A glutamine stands out at this site on a DUF2442 domain-containing protein from Prolixibacteraceae. It lies in a proline-rich loop, where the starting nanobody both hydrogen-bonds to it and packs against it.

The target, possibly one domain of a longer protein: MDTVLSAKNRAKKRKDNSENKVEKKTIKVENARYVDGYKIEIEFNDHSFKTIDFGIFLTNRPHPQYNKYNDTELFKQFKIEDGNLVWGENWDLIFPVIQLYRGNINV

The starting nanobody, numbered sequentially rather than by an antibody scheme: QVQLQESGGGLVQPGGSLRLSCAASGTGVDLILLGWYRQAPGKERELVASINPKGRPYYAESVEGRFTISRDNVKNTLYLQMNSLKPEDTAMYYCRDWNTGSWGQGTQVTVSS

Backbone model:
């Protein structure tokens, strides 16, 4: 009885095993979407989502290098670089990804 | 957690130089903005200098041109090179992590003739 498992069945089983890989050595930001105010919905590389309100941080911990992001038009110009959510070409505002993942940026 | 340890303070004559260090321990790649505050006797803490992860510095007007901030992301160490020191630079100098708001214990700089 030779294998009747097609290459498609083997590839499908391999896909299923890949989807069952559970270890993520480094959590990273995969995508981000502006919601309103200072809220951003963040998708991580494990496909989980968290909505973070950055307004509390900006109010409680001002700094001249990022105070300009109180202007929502500048705040909306965030980017994803190297798995990080960043503002400004020099990363004037950035949060450790684990803090975003836990929703714990105001500590 | 980020822990901060300052060193390099001391007594120096006006016009002299000192180099402060701040060893940061913890998750180094997650640090966002590091810098120095100082507190002179009878005054509130004031921002001296900061540096973002990409190496862009900020300086208070009172120290610009005399102080240089830098960071070594391999050693997770923040430096403040202080040149042309003046008596008004006398203060306790604190390292700070703006992400968590953590403070070091401080290192004393005294500029006296």
């Amino acid at each position: 009885m030779d294998t009747v498992l097609s290459a498609k069945n083997r590839a499908k089983k391999r896909k299923d095993n890949s989807e069952n890989k559970v270890e993520k050595k480094t959590i990273k930001v995969e995508n981000a979407r502006y919601v309103d105010g200072y809220k951003i919905e963040i998708e991580f590389n494990d496909h989980s989502f968290k909505t973070i309100d950055f307004g509390i941080f900006l109010t409680n911990r001002p700094h001249p290098q990022y105070n300009k992001y109180n202007d929502t038009e500048l705040f909306k110009q965030f980017k994803i670089e190297d798995g990080n959510l960043v503002w400004g070409e020099n990363w004037d505002l950035i949060f450790p990804v684990i803090q975003l993942y836990r929703g714990n940026i105001n500590v | 957690q980020v822990q901060l340890q300052e060193s390099g303070g001391g007594l120096v004559q006006p016009g002299g130089s000192l180099r402060l260090s701040c060893a940061a321990s913890g998750t180094g790649v997650d640090l966002i903005l590091l810098g120095w505050y100082r507190q002179a006797p009878g005054k509130e803490r004031e921002l001296v200098a900061s540096i973002n992860p990409k190496g862009r510095p900020y300086y208070a007007e009172s120290v610009e041109g005399r102080f240089t901030i830098s960071r070594d992301n391999v050693k997770n160490t923040l430096y403040l090179q202080m040149n042309s020191l003046k008596p008004e630079d006398t203060a306790m100098y604190y390292c700070r992590d703006w992400n968590t708001g953590s403070w070091g214990q401080g290192t004393q700089v005294t500029v006296s003739s």

That glutamine is Q65, in the target loop running from R61 to Y66. A second loop stretch, N90 to P96, forms most of the remaining site. All structures and binding outcomes here are computed, and none has been tested by experiment. Each design mutates the current lead, initially the starting nanobody, and is compared with it.

## Design 1: I32→L and N99→L

The binder's I32, in CDR1, rests on target P96. Its N99, in CDR3, also touches P96 and hydrogen-bonds to target R61 and Q99. Mutating both to leucine is predicted to strengthen binding, and this design becomes the current lead.

L32 spreads across the target's I94, F95 and P96, while L99 trades the polar contacts for packing on target F57. Binder W98 also gains contact with target Y66. Better coverage of hydrophobic surface probably helps, though this design cannot apportion the credit.

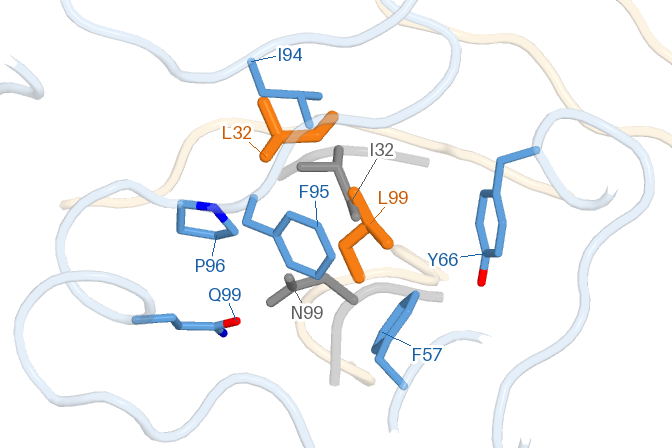
I32→L and N99→L near target F57, I94, F95 and P96, with old side chains gray, new ones orange and target residues blue. Only one of the repeated predictions is pictured each time, with dashes for its possible hydrogen bonds; a bond that most other predictions lack is treated as absent in the text.

## Design 2: Y58→I

In CDR2, the binder's Y58 lies against target P64 and Q65. With isoleucine there, predicted affinity is lower and the lead stays.

No reliable pose emerges. Aromatic rings stack well on proline, and a smaller, branched side chain may be unable to supply that flat face.

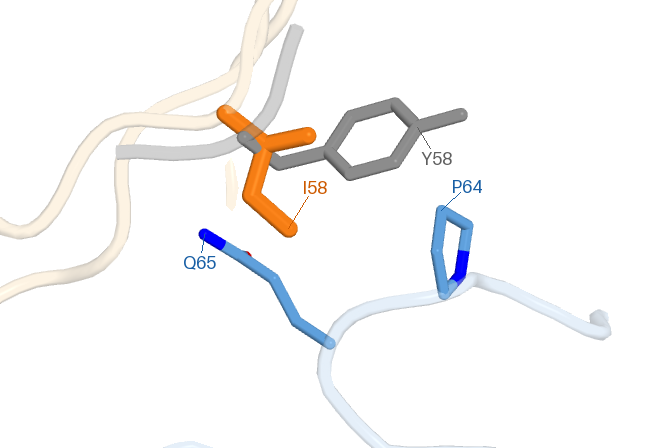
Y58→I beside target P64 and Q65.

## Design 3: S50→L

The binder's S50, also in CDR2, hydrogen-bonds to target Q65. Leucine is expected to reduce affinity sharply and is not adopted.

The complex cannot be modelled with confidence. Leucine lacks the hydroxyl and takes more room, so it probably both removes a polar partner for Q65 and crowds it.

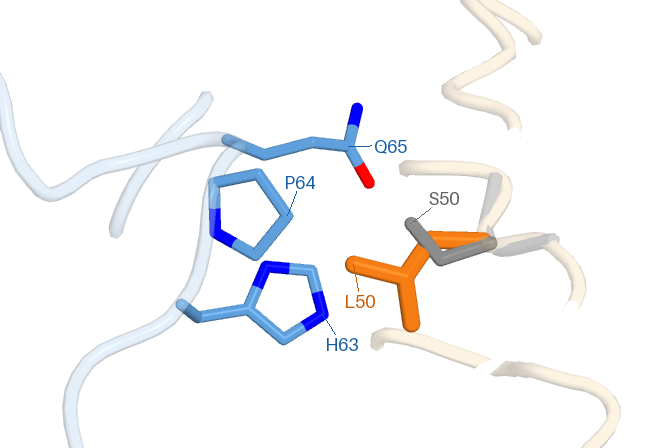
S50→L laid onto the earlier design's pose, near target H63, P64 and Q65.

## Design 4: I51→T

Binder I51 only grazes target Q65. On mutation to threonine, predicted binding is greatly reduced, so isoleucine remains.

The pose becomes uncertain, which so marginal a contact does not explain. This position usually faces a nanobody's core, and a smaller, polar residue may unsettle CDR2 from beneath.

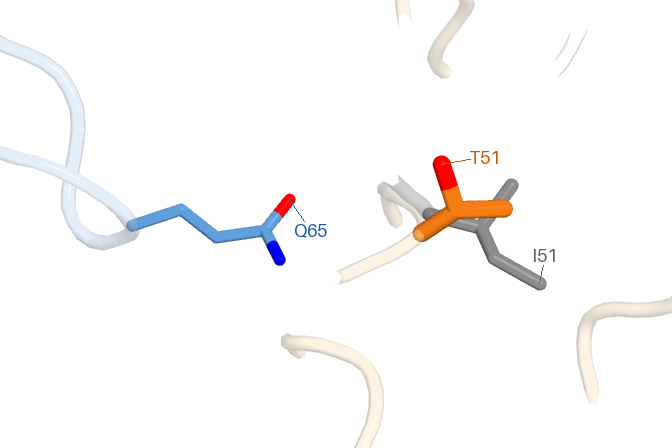
I51→T laid onto the earlier design's pose, with target Q65.

## Design 5: I51→L and N52→Q

The binder's I51, at the fringe of target Q65, mutates alongside N52, which hydrogen-bonds to target D92 and the backbone of N90. The pair is predicted to weaken binding severely and is dropped.

There is no dependable pose to inspect. Both mutations preserve chemistry but alter shape: leucine branches differently and glutamine reaches farther. Either could disturb a snug fit.

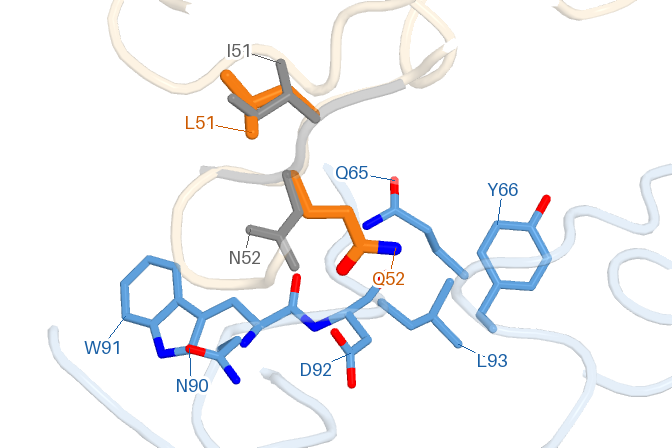
I51→L and N52→Q laid onto the earlier design's pose, near target Q65, N90, W91 and D92.

## Design 6: L33→Y and N52→Y

In CDR1, binder L33 sits against target H63 and Y66, while binder N52 bonds to target N90 and D92. With tyrosine at both positions, predicted affinity is far lower, and the lead holds.

No convincing arrangement is found. The rings may be too bulky for the space available, but their effects cannot be separated.

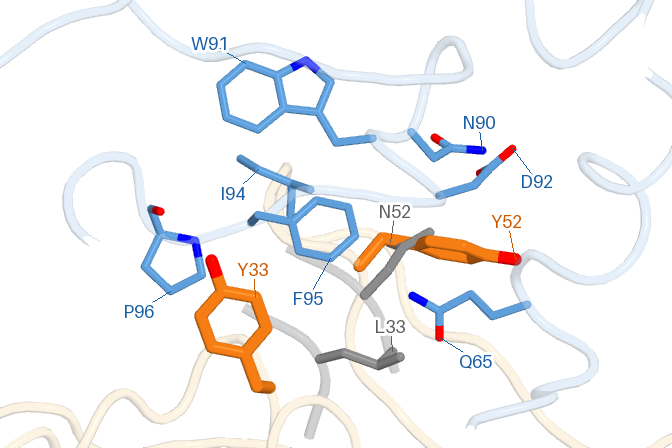
L33→Y and N52→Y with target Q65, N90, W91, D92 and I94.

## Design 7: L32→W

The binder's L32 covers target I94, F95 and P96. Tryptophan is expected to reduce affinity substantially, so leucine stays.

This variant has no trustworthy pose. The patch accommodates isoleucine and leucine, which suggests that the rigid indole exceeds a size limit despite its hydrophobic character.

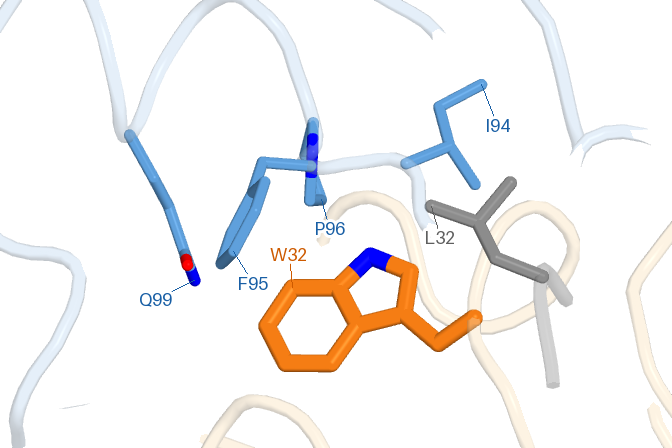
L32→W near target I94, F95, P96 and Q99.

## Design 8: W98→Y

In CDR3, binder W98 contacts target H63 and Y66, hydrogen-bonds to Y66, and bonds to R61 through its backbone. With tyrosine, predicted binding is essentially unchanged, and the lead keeps tryptophan.

Y98 lies against the target's R61, P62, H63 and Y66 and hydrogen-bonds to the P62 backbone. An aromatic ring with a polar group apparently has more than one way to fit this loop.

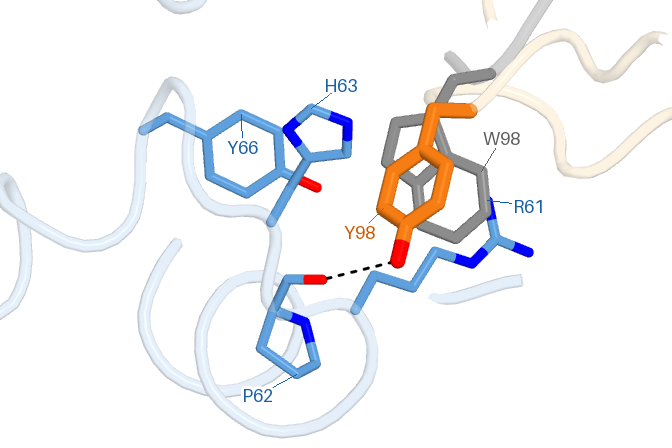
W98→Y among target R61, P62, H63 and Y66.

## Design 9: R56→G and Y58→W

Binder R56 touches target N90 and makes a backbone hydrogen bond to Q65, while binder Y58 lies on target P64 and Q65. Together, glycine and tryptophan are predicted to strengthen binding greatly, giving a new lead.

G56 gives up N90 but keeps the backbone bond, and W58 covers the same residues as tyrosine. Elsewhere, binder L33 reaches target Q65 and binder P53 reaches target W91. A broader ring and a more flexible backbone may let CDR2 settle better, but neither mutation is tested alone.

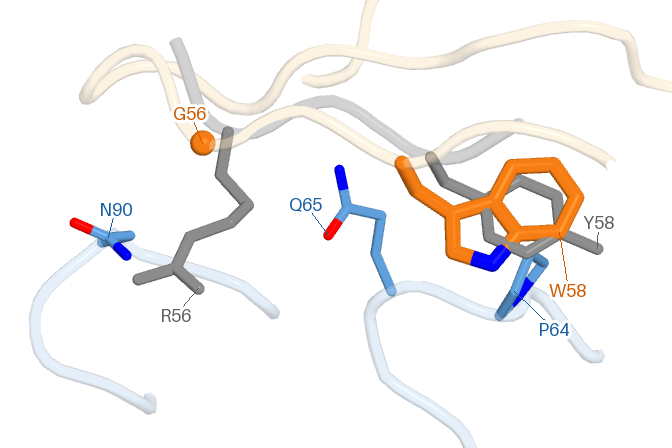
R56→G and Y58→W near target P64, Q65 and N90.

## Design 10: P53→I and L99→Y

The binder's P53, in CDR2, nestles against target W91 and I94. Its L99 touches target F57 and bonds through its backbone to target Q99. After both mutations, predicted affinity is about the same, and neither is carried forward.

I53 keeps W91 but loses I94. Y99 extends from F57 across I94, F95 and P96 and hydrogen-bonds to the I94 backbone, while binder T100 loses target P96. Gains and losses may cancel.

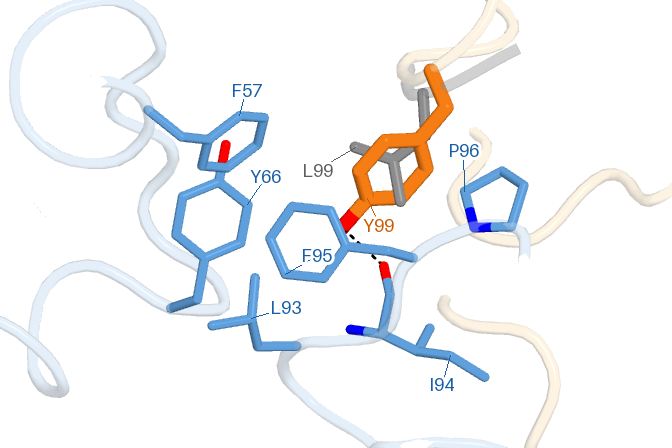
L99→Y with target F57, I94, F95 and P96.

## Design 11: P53→V

Here binder P53, which touches target W91 and I94, mutates alone. Valine is predicted to weaken binding, so proline is retained.

Like isoleucine, V53 contacts only W91. The hydrogen bond from binder N52 to target D92 also disappears. Proline's ring probably both reaches I94 and holds the CDR2 turn in shape.

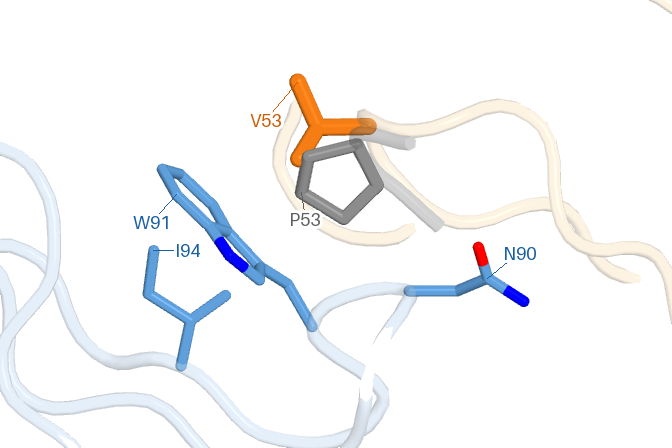
P53→V beside target N90, W91 and I94.

## Design 12: W58→Y and W98→F

Binder W58 rests on target P64 and Q65. Binder W98 contacts target R61, H63 and Y66, with hydrogen bonds to R61 and Y66. The smaller rings are expected to reduce affinity markedly and are set aside.

Y58 keeps the same partners, but F98 touches only H63 and makes neither bond. Phenylalanine lacks the polar group that tryptophan and tyrosine offer, a plausible cost, though reverting position 58 may contribute too.

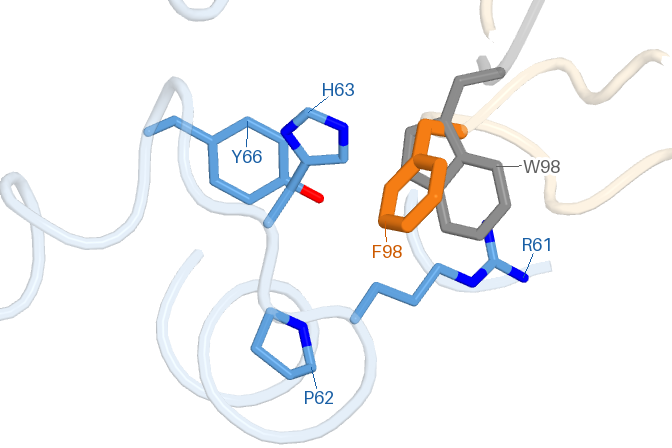
W98→F with target R61, P62, H63 and Y66.

## Design 13: N52→A

The binder's N52 packs against target N90 and hydrogen-bonds to its backbone and to D92. With alanine, predicted binding is improved, and this design takes over as the current lead.

A52 still touches N90, and binder K54 gains a backbone-to-backbone hydrogen bond with that residue. The small methyl group may let the main chains approach more closely. Side-chain hydrogen bonds need not be a net benefit, since polar groups must shed water to form them.

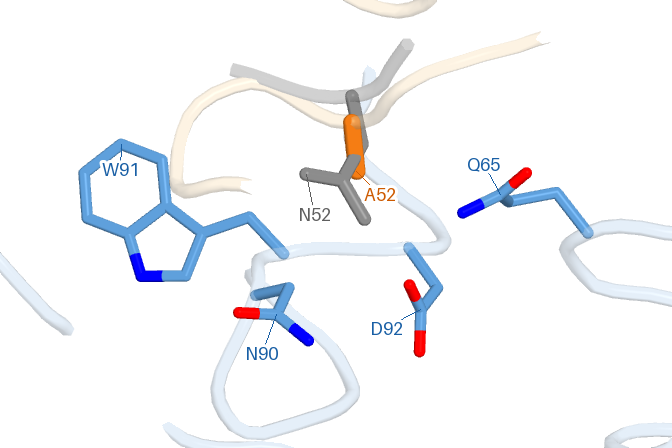
N52→A near target Q65, N90, W91 and D92.

## Design 14: A52→N and P53→K

Binder A52 touches target N90, and binder P53 sits on target W91 and I94. With asparagine and lysine in their places, predicted affinity is much lower, leaving the lead as it is.

N52 recovers its hydrogen bonds, but the backbone bond between binder K54 and target N90 is lost. K53 finds no stable partner. Undoing the alanine likely explains part of the drop, and losing proline's hydrophobic contacts probably adds to it.

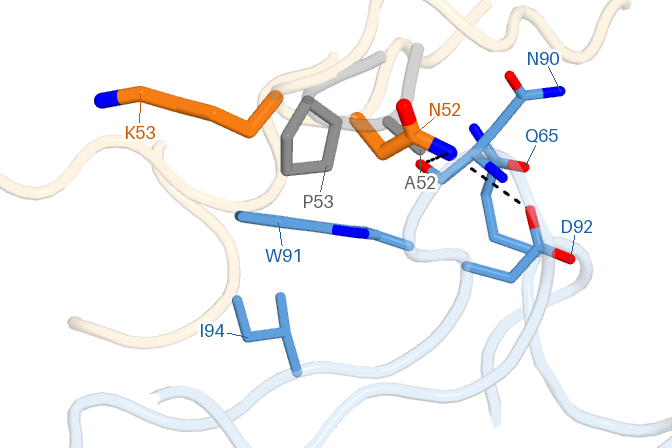
A52→N and P53→K with target N90, W91, D92 and I94.

## Design 15: S50→Y and K54→L

Binder S50 hydrogen-bonds to target Q65. Binder K54 lies along target N90 and W91 and pairs with the N90 backbone. These mutations are predicted to weaken binding drastically, and both are discarded.

The model yields no reliable pose. Tyrosine may crowd Q65, as suspected for leucine at position 50, so little can be concluded about position 54.

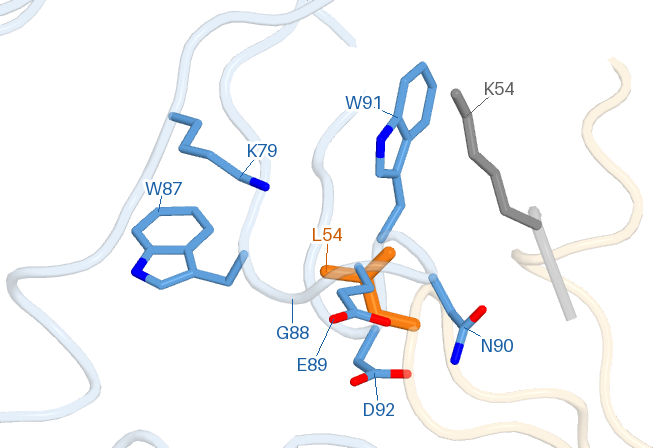
K54→L laid onto the earlier design's pose, near target E89, N90 and W91.

## Design 16: L99→N

The binder's L99 leans on target F57. Restoring the original asparagine is expected to reduce affinity, so leucine is kept.

N99 only brushes target R61, I94 and V107, and binder T100 loses target P96. This isolated reversal suggests that the surface around F57 prefers a hydrophobic partner.

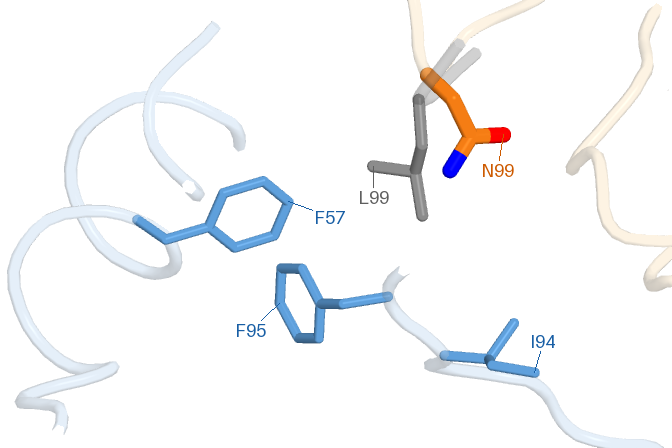
L99→N near target F57, I94 and F95.

## What the predictions favor

The best design overall is design 13, which carries I32→L, N52→A, R56→G, Y58→W and N99→L. Its modelled interface is confident, and its predicted binding is far stronger than the starting nanobody's.

Its sequence: QVQLQESGGGLVQPGGSLRLSCAASGTGVDLLLLGWYRQAPGKERELVASIAPKGGPWYAESVEGRFTISRDNVKNTLYLQMNSLKPEDTAMYYCRDWLTGSWGQGTQVTVSS

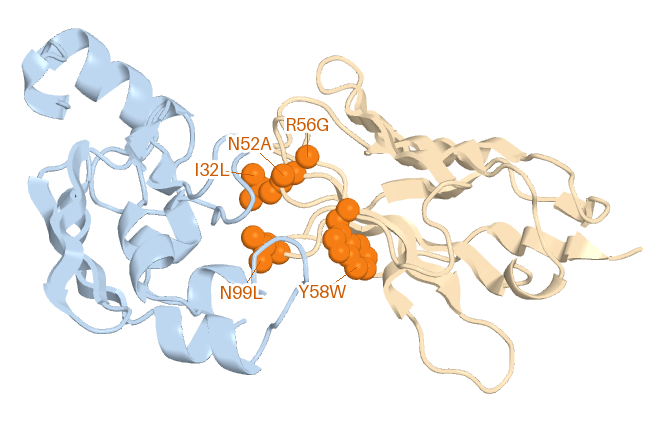
The whole final complex, with the target pale blue, the binder pale orange and side chains that differ from the start as orange spheres.

Along the target's R61–Y66 loop, the predictions favor aromatic rings and well-placed polar groups. Binder position 58 suits an aromatic residue against target P64, and position 98 suits tryptophan or tyrosine, which can both pack and hydrogen-bond. Target Q65 is met by the binder's small S50, the backbone of G56 and the side chain of L33.

At target N90, W91 and I94, they favor a compact CDR2 turn: alanine at binder position 52, proline at 53 and a backbone hydrogen bond from 54, with I51 retained. The target's hydrophobic F57, I94 and P96 suit leucines at binder positions 32 and 99.

The predictions argue against bulk at binder positions 32 and 50, threonine at 51, valine at 53, isoleucine at 58 and asparagine at 99. Larger residues at 33 and 52, lysine at 53 and phenylalanine at 98 also look unfavorable, although apart from asparagine at 52 these are tested only alongside other mutations.